Q: The target is the growth inhibitor PemK from Alphaproteobacteria: MSFPEPKPGLVIRYDYLWTHETARGQDQGKDRPACLVAASDSVLRPRYVVLLPITHTPPSGDTVGIEIPPKVKAAIGLDDVPSWVIVSEHNVDEWPSGGVSPVPGKAGVFAYGFIPPGLFSQIKAEFVALARQKKSAAVRR

The starting binder is a nanobody: QLQLVESGGGLVQAGGSMRLSCAASRNIGDYIMGWHRQAPGKQRELVAKILEVLPFYADSVKGRFTISRDNTKNTVYLQMNSLKVEDTAVYYCAAEDRVREIVYWGQGTQVTVSS

Predicted starting complex, target first:
């Protein structure tokens, strides 16, 4: 399979598993847009990726997220419904991953595109701050 | 040149615990730090690595081992709990220089788990 290089900021279609789903005993997610917030640029195998879910559900309570501006969504081919990147939880997976699917309606295309650098820097900073406080829950795939 | 020295290995009974340390000769903040192991007759395999604050584990040790780093002491740790005979190996500390794409290795420390 010819997958894209796993670079930070990349948005893919991924079988994301929410923490509340694992609490109910689920071991499979549903495919959705997800942002690669980190990748091990490791010389040594295996390589790992850290994925943040993109959702239409506004963050509330302990959930922390960053809204994706409509112009960015249009530019990378996401839908026109308000969306957030959630930073208060993440999936960890190996790369290449069996959980990656083609972009809907585009056979052989596995990436939407990249989050713009300014927005990605904000997402990364929020994620790292939460991860250091152990306030971004990990799901190991 | 980065030098890595492992310590803390030895003999332990199955079900026991052991903590390995890896002392680095200089600041480790910019490195991907990790532990690998090699059992007799087998290839060296990843045990755990840590990118900034994000740990990654091999499936065989998930839930039993914990990697941590203390950048103020230039030291990486591997806490090993619920040890099994198959954990018997020489354990190597590794530091990956992401910029130069070079890996520095320690000399290794023997861990032997008896039944």
């Amino acid at each position: 399979m010819s997958f894209p290089e796993p670079k930070p900021g990349l948005v893919i279609r991924y079988d994301y598993l929410w923490t509340h789903e694992t609490a109910r005993g689920q071991d499979q997610g549903k495919d959705r847009p997800a942002c690669l917030v980190a990748a091990s640029d490791s010389v040594l195998r295996p390589r790992y990726v850290v994925l943040l879910p993109i959702t239409h559900t506004p963050p509330s309570g302990d959930t922390v997220g960053i809204e994706i501006p409509p112009k960015v969504k249009a530019a990378i081919g996401l839908d026109d419904v308000p969306s957030w990147v959630i930073v208060s939880e993440h999936n960890v997976d190996e790369w290449p991953s069996g959980g990656v699917s083609p972009v809907p309606g585009k056979a052989g295309v596995f990436a939407y595109g990249f989050i713009p650098p300014g927005l990605f820097s904000q997402i990364k900073a929020e994620f790292v701050a939460l991860a250091r406080q152990k306030k971004s829950a990990a799901v190991r795939r | 040149q980065l030098q890595l020295v492992e310590s803390g290995g030895g003999l332990v009974q199955a079900g026991g615990s052991m903590r390995l340390s890896c002392a680095a000769s200089r600041n480790i903040g910019d490195y991907i730090m990790g532990w690998h192991r090699q059992a007799p007759g087998k290839q060296r395999e990843l045990v755990a690595k840590i990118l900034e604050v994000l740990p990654f584990y091999a499936d065989s040790v998930k839930g039993r081992f914990t990697i941590s780093r203390d950048n103020t002491k230039n030291t990486v740790y591997l806490q090993m709990n619920s040890l099994k005979v198959e954990d018997t190996a020489v354990y190597y500390c590794a530091a990956e220089d992401r910029v130069r794409e070079i890996v520095y290795w320690g000399q290794g420390t023997q861990v032997t788990v008896s039944s």

How does it sit on PemK?

A: Every structure and outcome here is computed, and none reflects a measured affinity. Numbering is sequential along each chain. The nanobody's CDR2 spans target residues including Y48, F127 and R140, while CDR3 meets the target loop from D41 to L44. Framework residues also reach target L44, P46, Y48 and R140.

Q: What does A58Y do in the binder's CDR2?

A: A58 only grazes target Y48 and R140. The change is predicted to weaken binding. No reliable binding pose emerges, perhaps because tyrosine needs more room than this spot offers.

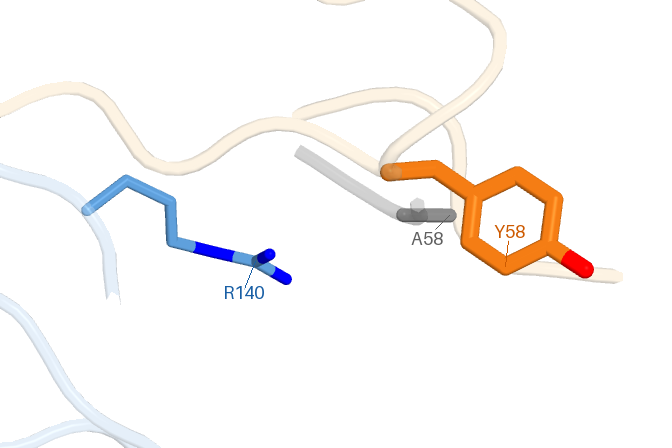
A58Y near target R140, with the old side chain gray, the new one orange and target residues blue. The close-ups each come from a single predicted structure, whose polar contacts are dashed; the text goes by what most predictions agree on, which may be fewer bonds.

Q: Binder L54 rests against target F127. What about L54N?

A: Predicted binding is greatly reduced, and the binder cannot be placed with confidence. A polar amide probably suits this nonpolar patch poorly.

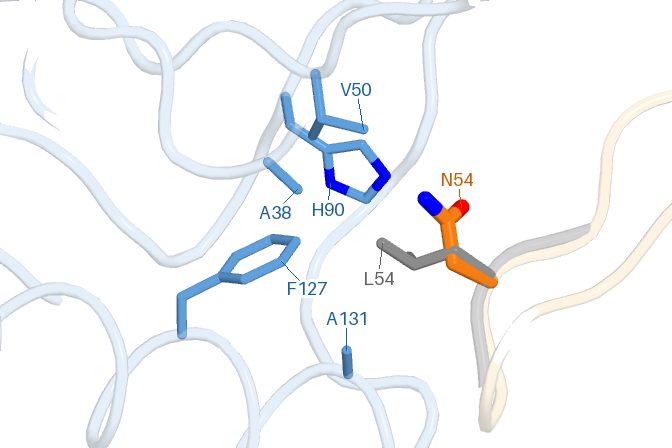
L54N laid onto the earlier pose, with target A38, V50, H90, F127 and A131.

Q: And L54T, replacing the same leucine?

A: This is predicted to improve binding and becomes the running best. T54 touches target V50, and the backbones of binder T54 and L51 hydrogen-bond to target Y48. L51 also gains contact with target A39 and S40, though binder L46 and F56 lose some packing. The smaller residue may let CDR2 settle differently.

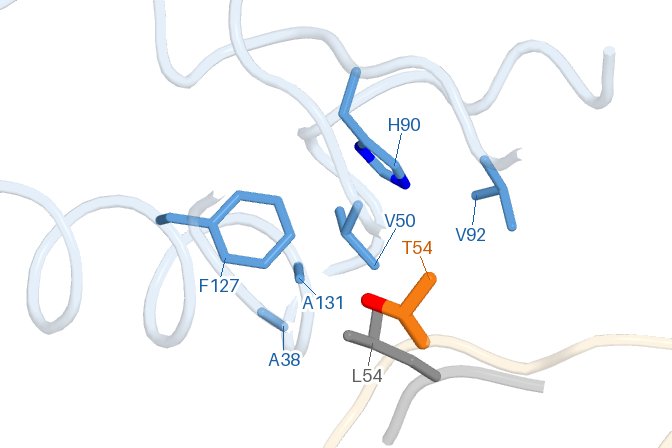
L54T among target A38, V50, H90, V92, F127 and A131.

Q: In CDR3, how does E96K fare?

A: Binder E96 hydrogen-bonds to target S42 and the backbone of V43 and L44. Lysine is predicted to be very harmful, leaving no dependable pose. Glutamate can accept hydrogen bonds from backbone NH groups, a role lysine presumably cannot fill.

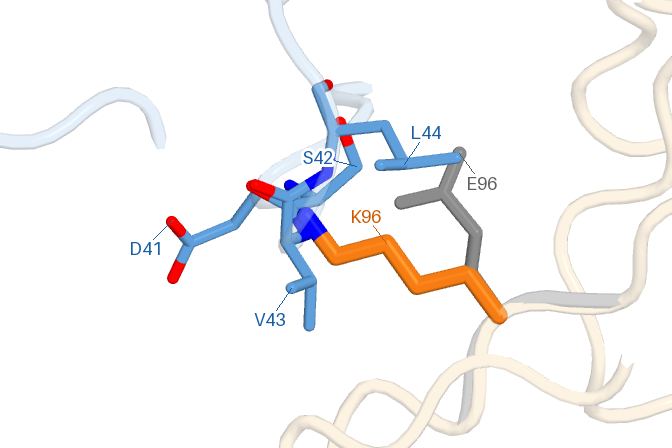
E96K laid onto the earlier pose, beside target D41, S42, V43 and L44.

Q: Binder T54 contacts target V50 and Y48. What happens with T54F?

A: Predicted binding is essentially unchanged, so threonine stays. F54 keeps both contacts and adds target A38, K124 and F127, while binder L51 loses target A39 and binder V53 loses target A131. The gains and losses may cancel.

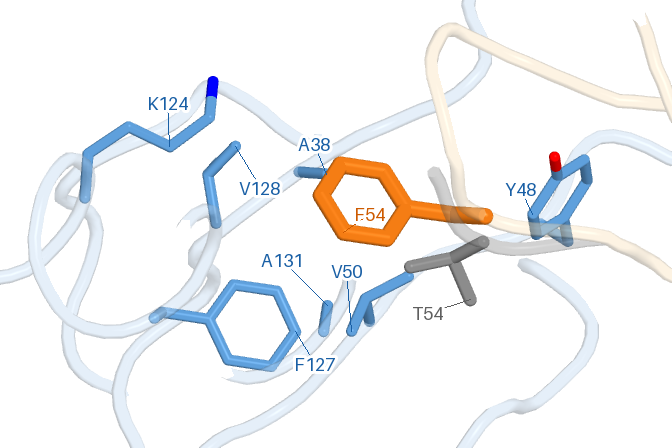
T54F with target residues including A38, Y48, V50, K124 and F127.

Q: What about E52N, where the binder forms a salt bridge with target K124?

A: It is predicted to impair binding severely. No convincing complex forms, plausibly because the shorter, neutral side chain gives up the charge pairing.

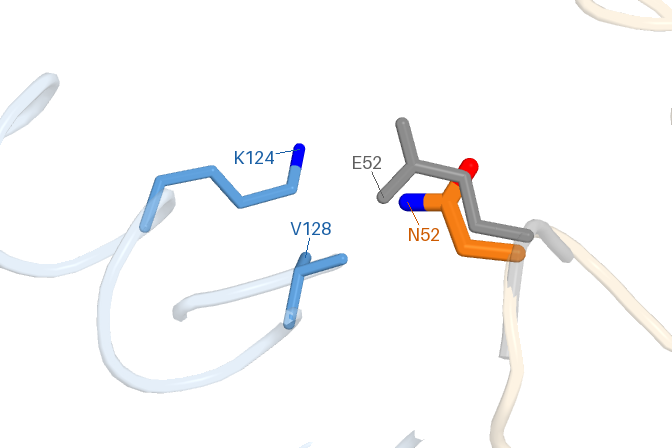
E52N laid onto the earlier pose, near target K124 and V128.

Q: How does E96R affect the binder glutamate that holds target S42 to L44?

A: The change is predicted to be strongly deleterious, with no trustworthy pose. Like lysine, arginine is a positively charged donor where the loop appears to need an acceptor.

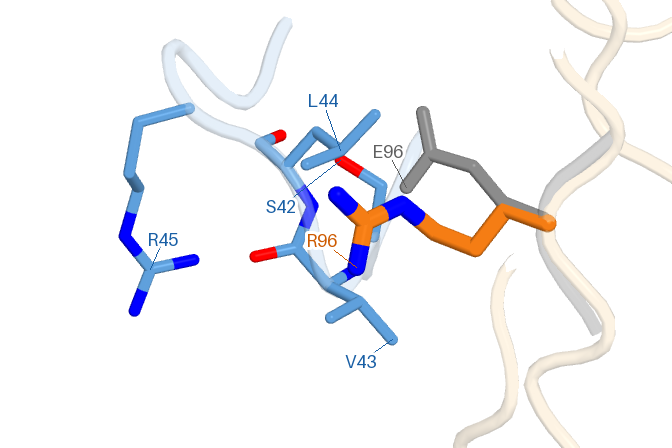
E96R laid onto the earlier pose, beside target S42, V43, L44 and R45.

Q: Binder F56 now lies against target P46, Y48, E94 and R140. What does F56Y do?

A: It is predicted to strengthen binding and joins L54T in the running best. Tyrosine keeps that packing and adds hydrogen bonds to target E94 and R140, although binder L51 loses target A39. The hydroxyl likely satisfies polar groups at the ring's edge.

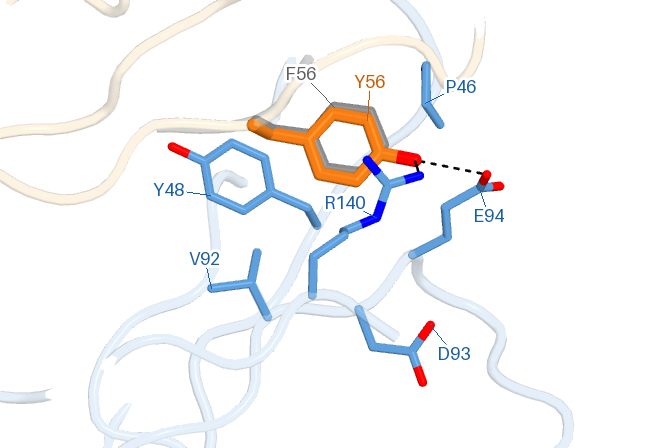
F56Y among target P46, Y48, V92, D93, E94 and R140.

Q: And V53D?

A: Binder V53 leans on V128, A131 and R132 in a target helix. Predicted binding is sharply reduced, and the binder's placement becomes uncertain. Burying a charge against this largely nonpolar surface probably costs more than the nearby arginine repays.

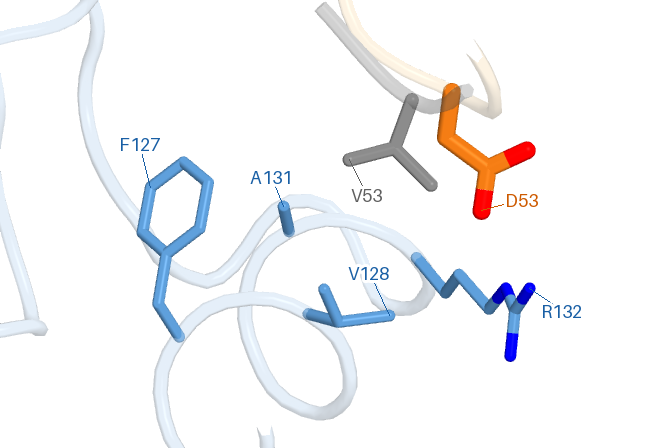
V53D laid onto the earlier pose, against target F127, V128, A131 and R132.

Q: Binder D97 only brushes target V43. How does D97N turn out?

A: It is predicted to be very harmful, and no reliable pose results. The interface contacts do not explain this.

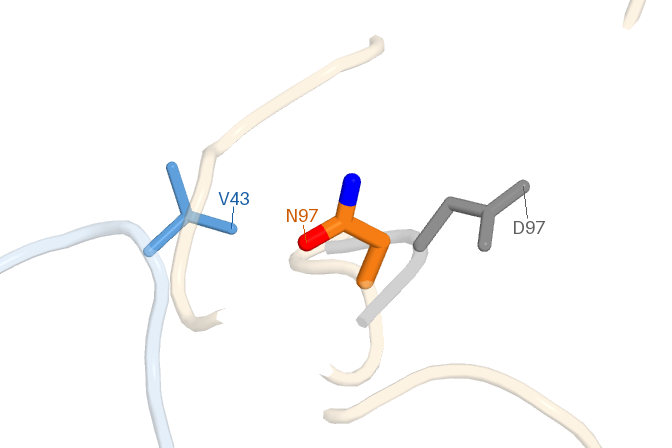
D97N laid onto the earlier pose, near target V43.

Q: What about L51I?

A: Binder L51 touches target S40 and makes a backbone hydrogen bond to target Y48. The change is predicted to weaken binding greatly, leaving the pose unresolved. Isoleucine branches next to the backbone, which may strain this part of CDR2.

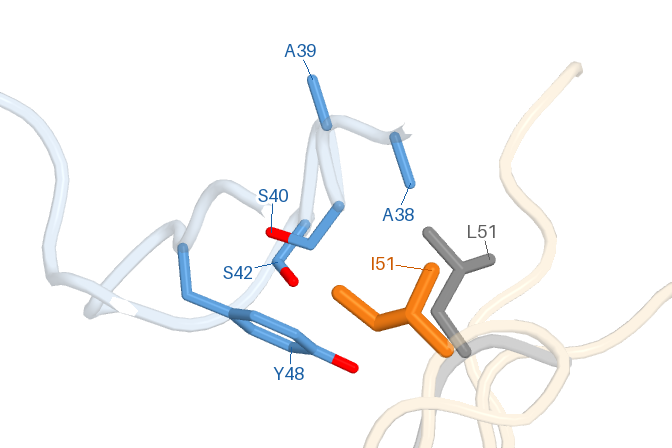
L51I laid onto the earlier pose, with target A38, A39, S40, S42 and Y48.

Q: What does E52I do at the binder's salt bridge to target K124?

A: A strongly deleterious effect is predicted, with no dependable pose. Both a polar and a nonpolar replacement fare badly, suggesting that the negative charge matters.

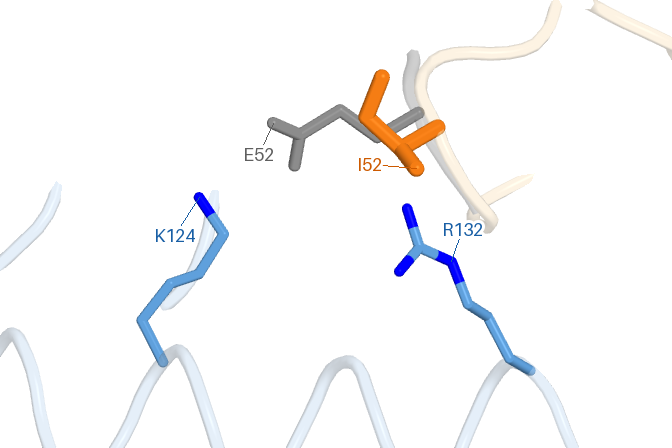
E52I laid onto the earlier pose, near target K124 and R132.

Q: And K49Q?

A: Binder K49 hydrogen-bonds to target S42 and the backbone of L44 and P46, and lies against target Y48. Glutamine is predicted to impair binding severely. The pose is unreliable, perhaps because a shorter, neutral amide cannot gather the loop's oxygens as lysine's ammonium group can.

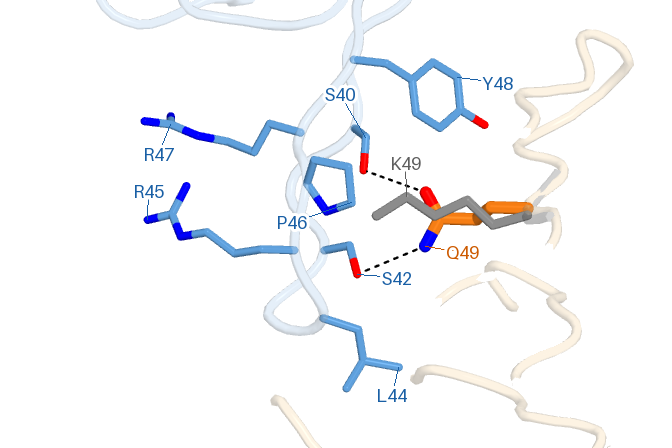
K49Q with target residues including S42, L44, P46 and Y48.

Q: Binder E101 has only marginal contact with target V43. What happens with E101R?

A: Predicted binding is improved, and the change enters the running best. R101 forms a salt bridge with target D41, hydrogen-bonds to the backbone of target D41 and S42, and packs against target V43. Replacing a negative charge with a positive one near D41 likely helps. Elsewhere, binder L51 gains packing with target Y48, and binder E52 touches target V128 and pairs with target R132.

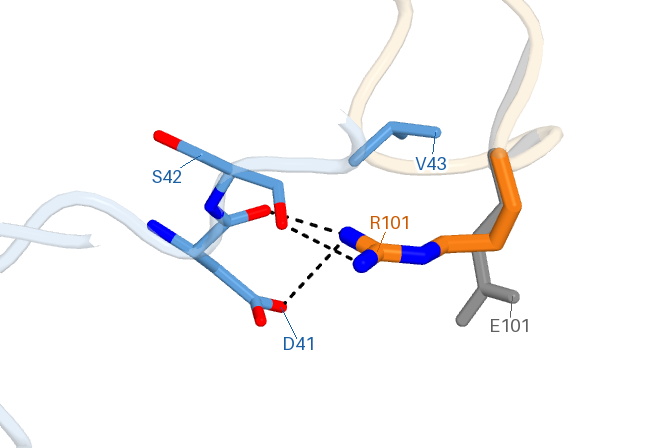
E101R beside target D41, S42 and V43.

Q: How about Y56T?

A: Binder Y56 sits against target P46 and Y48 and hydrogen-bonds to target E94 and R140. Threonine is predicted to be highly harmful. No convincing pose remains, probably because it lacks both the ring's surface and its reach.

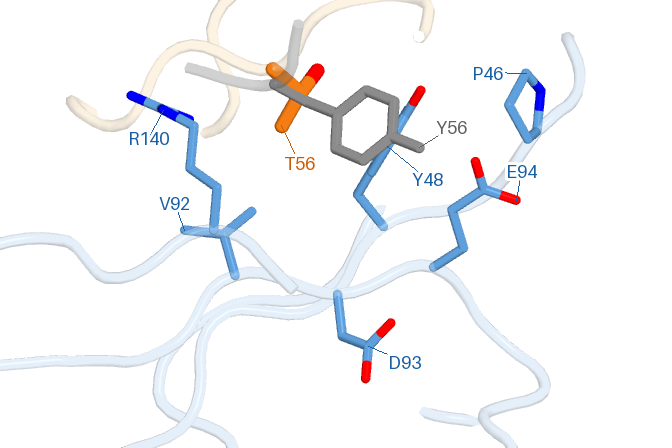
Y56T among target P46, Y48, V92, D93, E94 and R140.

Q: What does L51I do with R101 present, now that binder L51 packs against target S40 and Y48?

A: Predicted binding is again greatly reduced, though this design has a defined pose and I51 keeps leucine's contacts. Binder E96 gains a hydrogen bond to target S42, binder R101 loses its own to that residue, and binder E52 loses target V128. These shifts do not readily explain so large an effect.

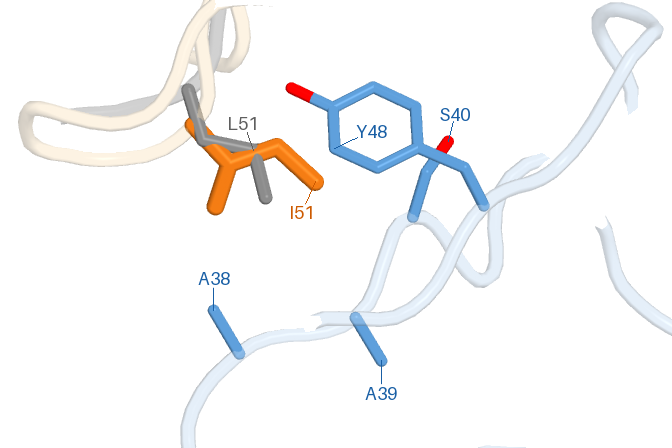
L51I with target A38, A39, S40 and Y48.

Q: And D97E, at the binder aspartate that skims target V43?

A: It is predicted to weaken binding. E97 makes no consistent target contact. Binder E96 loses its hold on target L44, and binder R101 its bond to target S42, although binder L51 gains target A38 and A39. Since keeping either the charge or the size is insufficient, aspartate may help shape CDR3.

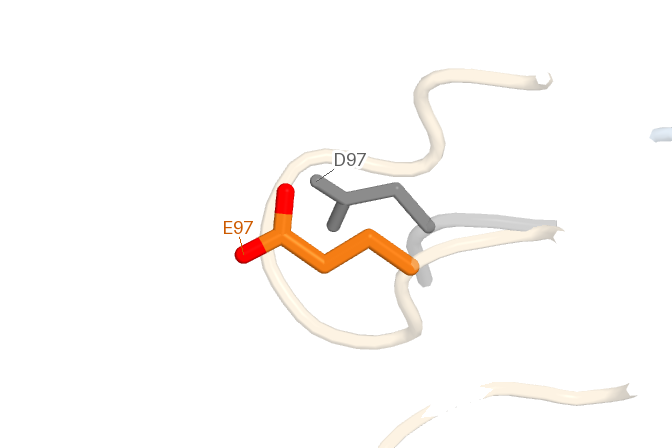
D97E, with no target residue close enough to be drawn.

Q: Which design is best overall?

A: The one carrying L54T, F56Y and E101R. Its predicted binding is greatly improved over the start, and its interface is modelled with confidence: QLQLVESGGGLVQAGGSMRLSCAASRNIGDYIMGWHRQAPGKQRELVAKILEVTPYYADSVKGRFTISRDNTKNTVYLQMNSLKVEDTAVYYCAAEDRVRRIVYWGQGTQVTVSS

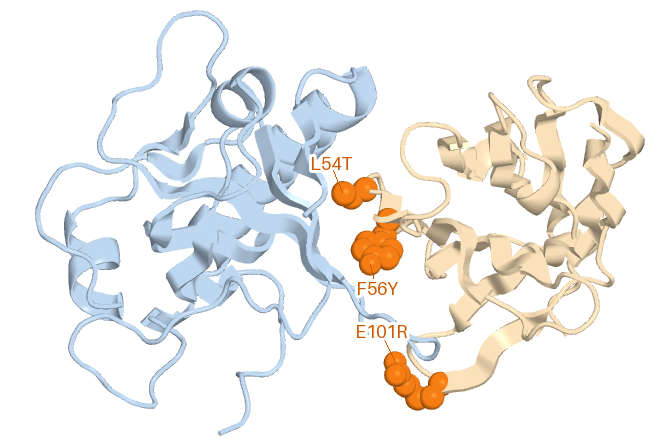
The whole final complex, with the target pale blue, the binder pale orange and side chains that differ from the start as orange spheres.

Q: What does this target want from a binder?

A: Along the target loop from D41 to P46, the predictions favor charged binder side chains that bond to its backbone: lysine at 49, glutamate at 96 and arginine at 101, which also pairs with target D41. Binder V103 and W105 add nonpolar cover for target L44.

In CDR2, they favor leucine at 51, glutamate at 52 near the target helix's basic residues, and nonpolar valine at 53. Threonine or phenylalanine suits 54, each with a backbone bond to target Y48. Tyrosine at 56 combines ring packing with hydrogen bonds to target E94 and R140.

The predictions disfavor a positive charge at binder position 96, neutral replacements at 49 or 52, aspartate at 53, asparagine at 54, a small residue at 56 and a bulky one at 58. They also favor keeping binder L51 and D97, where even close chemical relatives are predicted to impair binding.